Designing a minibinder for an AraC family transcriptional regulator

The starting design is a 63-residue minibinder that lays a strand and a helix against its target, an AraC family transcriptional regulator from Hyphomicrobiales. All structures and binding outcomes here are computed predictions, and none comes from an experiment.

Target sequence: MIGTGNIIFPCVSLFCGDQGELSIGDNNTFFSNSLIEAVSGPIVIGSINQFGEGGFSAKTNRPGASIVVGDNGRYLNGAAVFGETILGTGSQILGAITVDSCHLEAGQSYKDADPDLRAGLLKGSGVARDLTVAAGQVILGNGSFSLNDIKPQAFFHPKGK

Starting design: MSGYSQNVTVRIGDASFVIEAIDEDTAEIENLSKEPPSPAAEEALKQISESLLKAYRIEKARR

The binder's first strand and the adjoining loop, from Asn7 to Gly13, form backbone hydrogen bonds along target Cys11 to Cys16. The helix covers a largely hydrophobic target loop running from Ile2 to Pro10, where binder Ser51 hydrogen-bonds to the backbone of target Asn6 and Ile8. Substitutions are always in the binder, and each design is compared with the reference, meaning the best design so far.

Q: How does the starting design fare with Gln6Phe, Asn7Thr, Val8Met and Ala55Gly?

A: It comes out ahead in the prediction and becomes the reference. Phe6 packs against target Phe9 and Pro10, where glutamine only grazed the proline. Met8 keeps valine's contacts with target Ile8 and Val12 and also reaches Leu14. Thr7 preserves the backbone bond to target Cys11, while Gly55 largely gives up target Phe9. Broader hydrophobic coverage plausibly explains the gain, though no substitution can be credited alone.

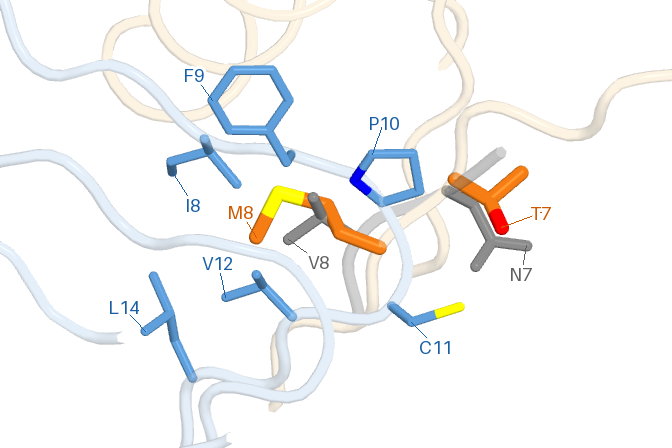
Val8Met and Asn7Thr near target Ile8, Cys11, Val12 and Leu14, with old side chains gray, new ones orange and target residues blue. Here and below, any dashes link polar atoms that lie close in one sampled model; the text follows the consensus of the predictions, so the two can differ.

Q: What follows from Arg11Leu and Leu52Phe?

A: The pair is predicted to be deleterious. Leu11 retains arginine's backbone bonds and its contact with target Phe15. Phe52 spreads from target Ile8 onto Phe9 and Pro10, but binder Phe6 loses target Phe9, suggesting that the two binder rings compete for one surface.

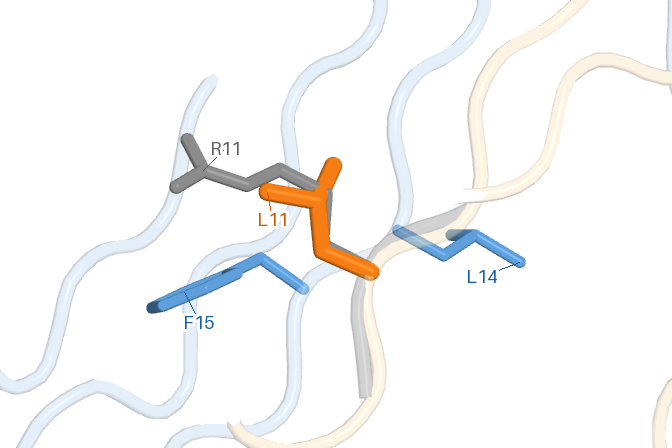
Arg11Leu beside target Leu14 and Phe15.

Q: What about Met8Leu, Ile12Met, Ala44Gly and Glu59Leu?

A: This design falls far behind in the prediction. It has no reliable pose, so contacts cannot explain the result. Branched leucine may fit target Ile8, Val12 and Leu14 less well than flexible methionine, and Gly44 may loosen the binder's helix.

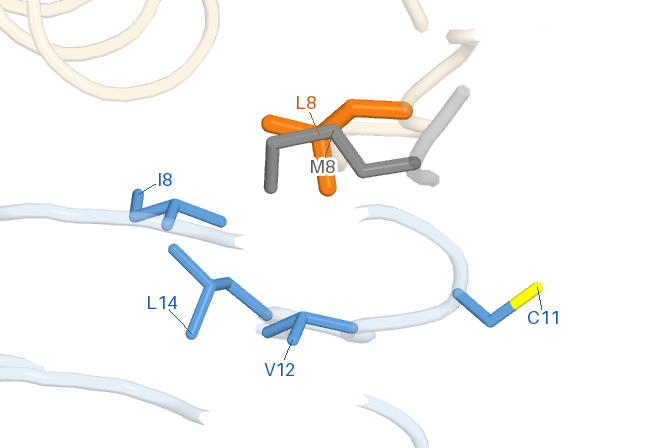
Met8Leu with target Ile8, Val12 and Leu14.

Q: How do Ser5Glu and Met8Val compare with the reference?

A: The design is inferior by the score. Binder position 5 only brushes target Pro10 either way. The shorter Val8 no longer reaches target Leu14, and binder Phe6 loses target Phe9, although Ser51 gains target Ile7. Lost reach at position 8 seems the likelier cause.

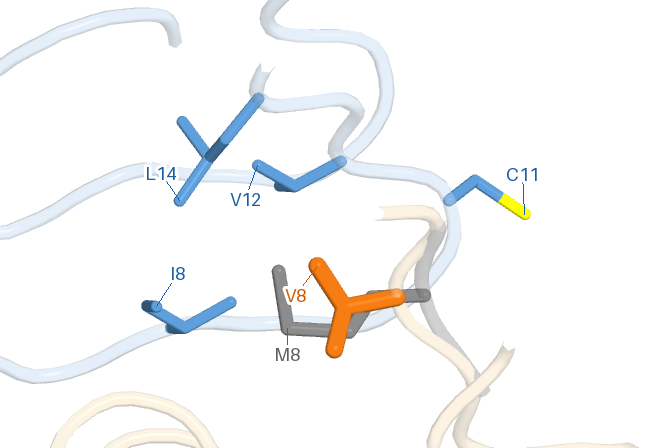
Met8Val facing target Ile8, Val12 and Leu14.

Q: What happens with Phe6Tyr, Arg11His, Ser51Thr and Ile58Asn?

A: By the model, this design is far less likely to bind, and its placement is uncertain. In the reference, Ser51 sits against the target backbone and Ile58 covers target Ile7 and Phe9. Threonine's extra methyl could crowd the first site, and polar asparagine may suit the second poorly.

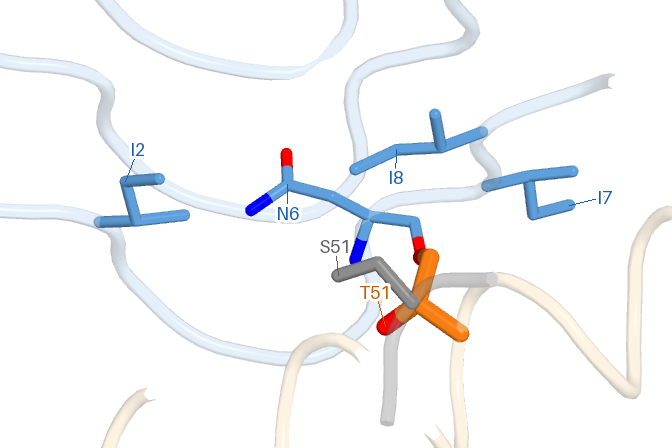
Ser51Thr beside target Asn6, Ile7 and Ile8.

Q: And with Phe6Ala, Ala44Phe, Ser51Gly and Ile58Asn?

A: Together they are predicted to be very harmful. Ala6 gives up the packing against target Phe9 and Pro10. Gly51 keeps the backbone bond to target Ile8 but lacks the hydroxyl that bonded to Asn6, and binder Asn58 loses target Ile7. Phe44 gains packing against target Met1 and Ile2, apparently too little to compensate.

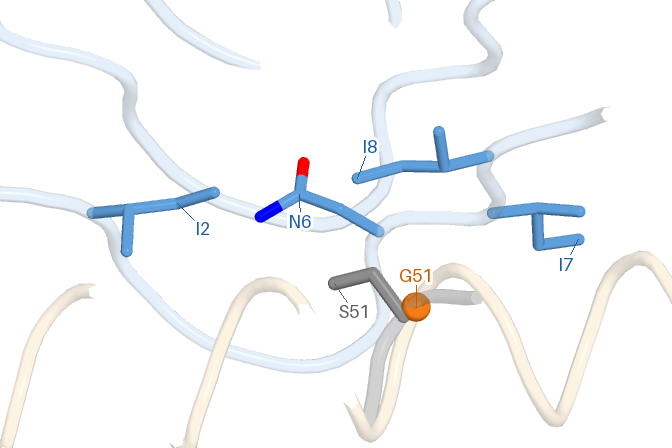
Ser51Gly with target Asn6, Ile7 and Ile8.

Q: Where do Asp14Asn, Ala15Ser, Ala44Ser and Gln47Met leave the design?

A: It is superior by the score, and all four substitutions carry forward. Asn14 removes a negative charge beside target Asp18, and Met47 adds target Thr4 to glutamine's contact with Ile2. Binder Ser44 only skims target Met1 and Ile2, while binder Ser15 makes no lasting contact. Reduced repulsion and extra packing may both contribute.

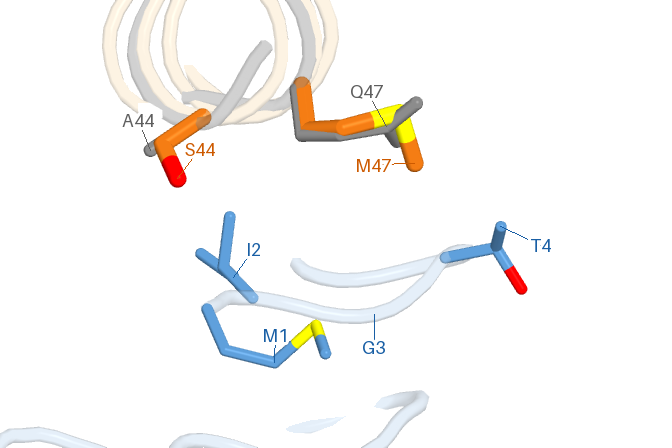
Gln47Met and Ala44Ser near target Met1, Ile2 and Thr4.

Q: What is the effect of Met8Arg and Ile58Leu?

A: They are predicted to be strongly deleterious, and no dependable pose emerges. Arginine would bring a charge among target Ile8, Val12 and Leu14, where methionine lay, which is probably costly. Leu58 might also disturb the fit against target Ile7 and Phe9.

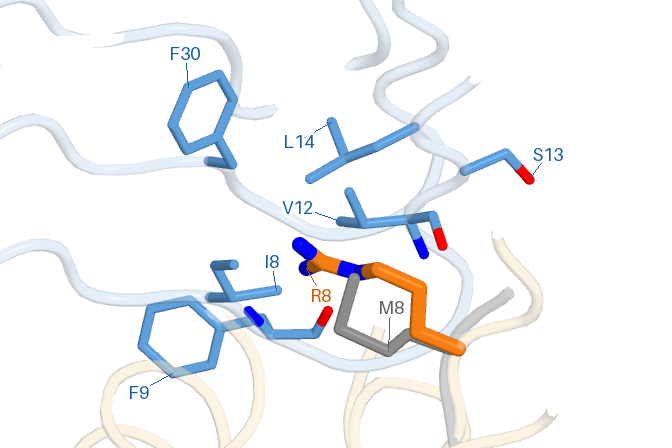
Met8Arg, laid onto the earlier design's pose, among target Ile8, Val12, Leu14 and Phe30.

Q: How do Arg11Gln, Ile12Gln, Ile48Tyr and Leu52Val perform?

A: The design is far inferior by the score. The substituted residues keep their partners, including target Ile2 and Leu14 for binder Tyr48. Elsewhere, Phe6 loses target Phe9 and Met8 loses target Val12. Altered side-chain sizes may shift the packing, but the contacts only partly explain so large a drop.

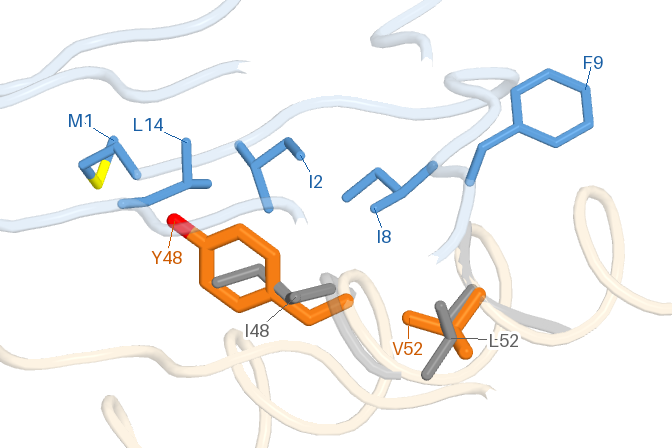
Ile48Tyr and Leu52Val with target Ile2, Ile8 and Leu14.

Q: What comes of Ser5Glu, Met8Val, Asn14Asp and Glu42Lys?

A: This set comes out far behind in the prediction. Val8 again loses target Leu14, and Asp14 restores the like charge near target Asp18, both plausible penalties. Binder Glu5 and Lys42 make little or no contact, and a new contact between binder Tyr4 and target Pro10 does not rescue the design.

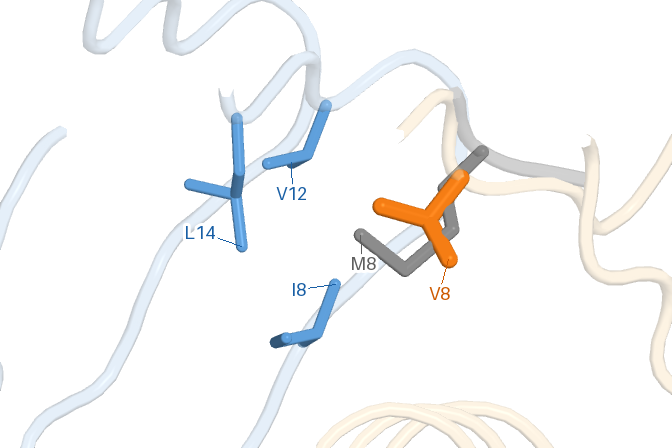
Met8Val beside target Ile8, Val12 and Leu14.

Q: What do Phe6Gln, Met8Val, Ile22Tyr and Gly55Ala do?

A: They make binding much less likely, by the model. Three restore starting residues: Gln6 loses target Phe9, Val8 loses target Leu14, and Ala55 regains target Phe9. This supports the value of larger hydrophobic side chains at 6 and 8, although Tyr22, off the interface, could affect the binder's fold.

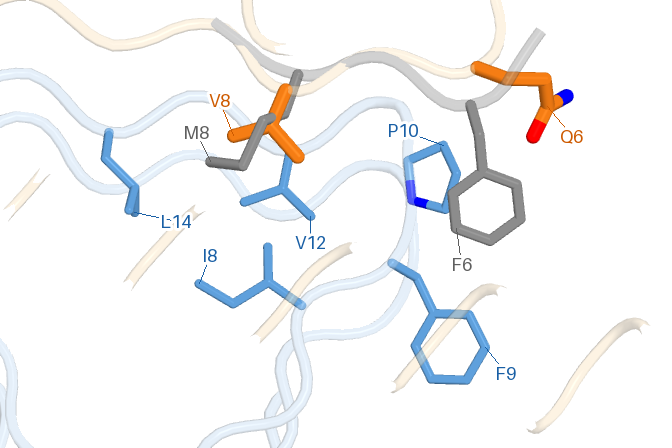
Met8Val and Phe6Gln near target Ile8, Phe9, Pro10 and Leu14.

Q: How does a design with Met8Leu, Val10Lys, Ile48Leu and Leu52Met fare?

A: The combination is predicted to be very harmful, and the binder cannot be placed with confidence. The replaced residues line the hydrophobic patch around target Ile8 and Leu14. Adding a charge there while reshaping three other side chains may spoil the fit.

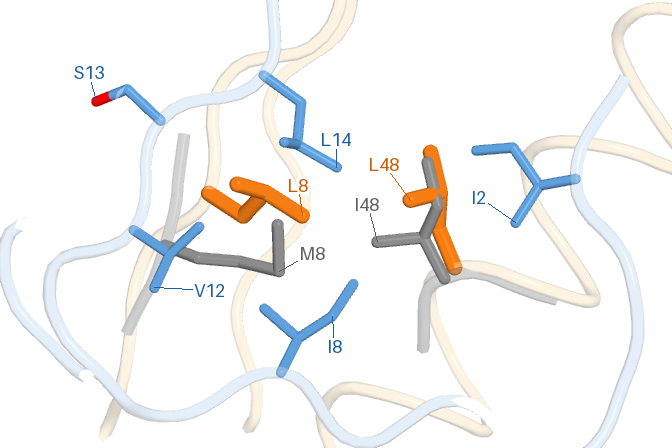
Met8Leu and Ile48Leu with target Ile2, Ile8, Val12 and Leu14.

Q: What about Glu42Lys and Arg63Gln?

A: The pair is predicted to be beneficial and joins the reference. Neither position touches the target steadily, before or after, and binder Glu59 loses its contact with target Phe9. The contacts do not explain this gain.

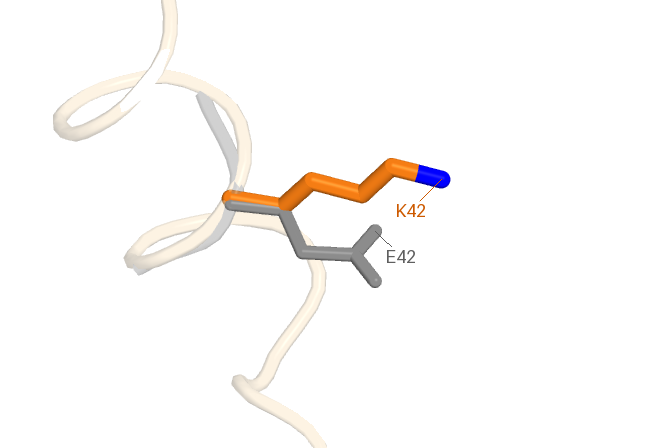
Glu42Lys, with no target residue close enough to draw.

Q: What results from Arg11Lys, Asn14Asp, Ser44Met and Leu52Ala?

A: By the score, the design is far inferior. Lys11 keeps arginine's contacts, and Met44 packs against target Ile2 and Leu22. However, Asp14 again faces target Asp18, and small Ala52 scarcely reaches target Ile8. Repulsion and lost packing are the likely costs.

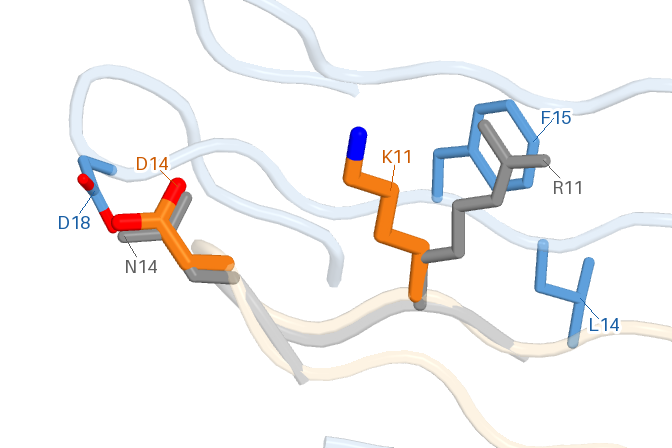
Arg11Lys and Asn14Asp beside target Leu14, Phe15 and Asp18.

Q: How do Arg11Asn, Met47Glu, Leu52Val and Lys54Ser compare?

A: They come out behind in the prediction. Asn11 and Val52 keep their predecessors' contacts, but Glu47 loses target Thr4 and Ser54 only grazes target Ile7, against which lysine packed. Thinner coverage of the target loop may be responsible, even though binder Glu59 regains target Phe9.

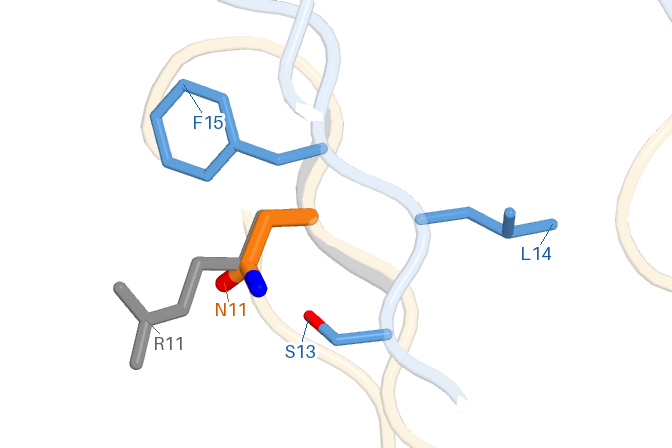
Arg11Asn near target Ser13, Leu14 and Phe15.

Q: What happens with Ser51Leu and Ile58Asp?

A: Binding becomes far less likely, by the model, with no trustworthy pose to inspect. Leucine is bulkier than serine and cannot make its side-chain hydrogen bond to target Asn6, while aspartate would set a charge against target Ile7 and Phe9. Either could account for the drop.

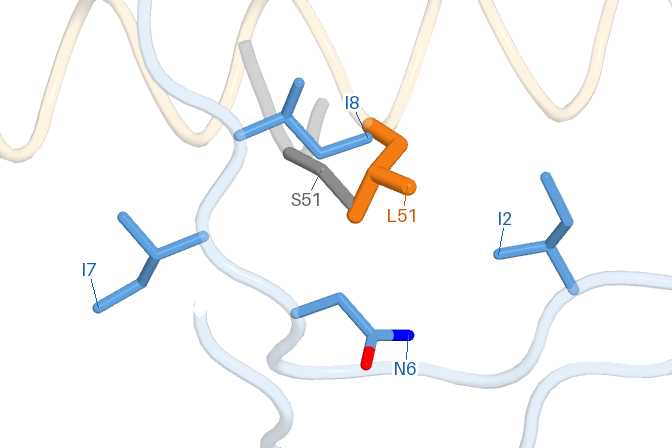
Ser51Leu with target Asn6, Ile7 and Ile8.

The best design overall comes out far ahead of the start in the prediction and has a confidently modelled interface. It carries Gln6Phe, Asn7Thr, Val8Met, Asp14Asn, Ala15Ser, Glu42Lys, Ala44Ser, Gln47Met, Ala55Gly and Arg63Gln.

Final design: MSGYSFTMTVRIGNSSFVIEAIDEDTAEIENLSKEPPSPAAKESLKMISESLLKGYRIEKARQ

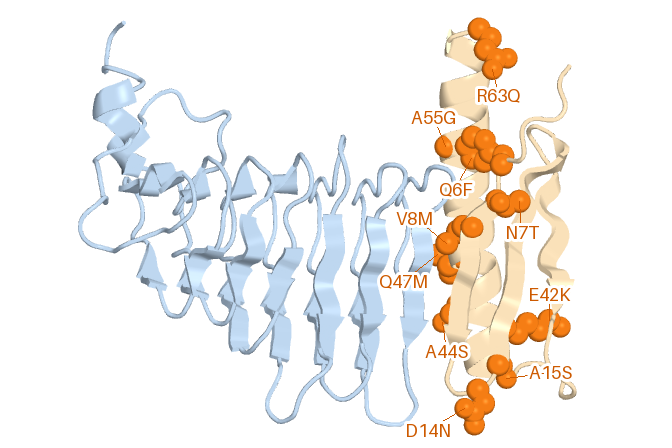
The final complex, with the target pale blue, the binder pale orange and side chains that differ from the start as orange spheres.

For this target, the predictions favor backbone pairing through binder positions 7, 9, 11 and 13, supported by hydrophobic packing. They favor an aromatic ring at 6 against target Phe9 and Pro10, a long, flexible methionine at 8 reaching target Leu14, and a neutral residue at 14 beside target Asp18. On the binder's helix, they favor nonpolar Met47, Ile48, Leu52 and Ile58, the long side chain of Lys54, and a small hydrogen-bonding serine at 51.

Because substitutions come in groups, the cautions are inferences. Avoid charges at binder positions 8, 10 and 58, an acid at 14, shorter side chains at 6 and 8, and size changes at 51 and 52. Binder Arg11 is also worth keeping, since every design replacing it falls behind in the prediction, although none isolates its effect.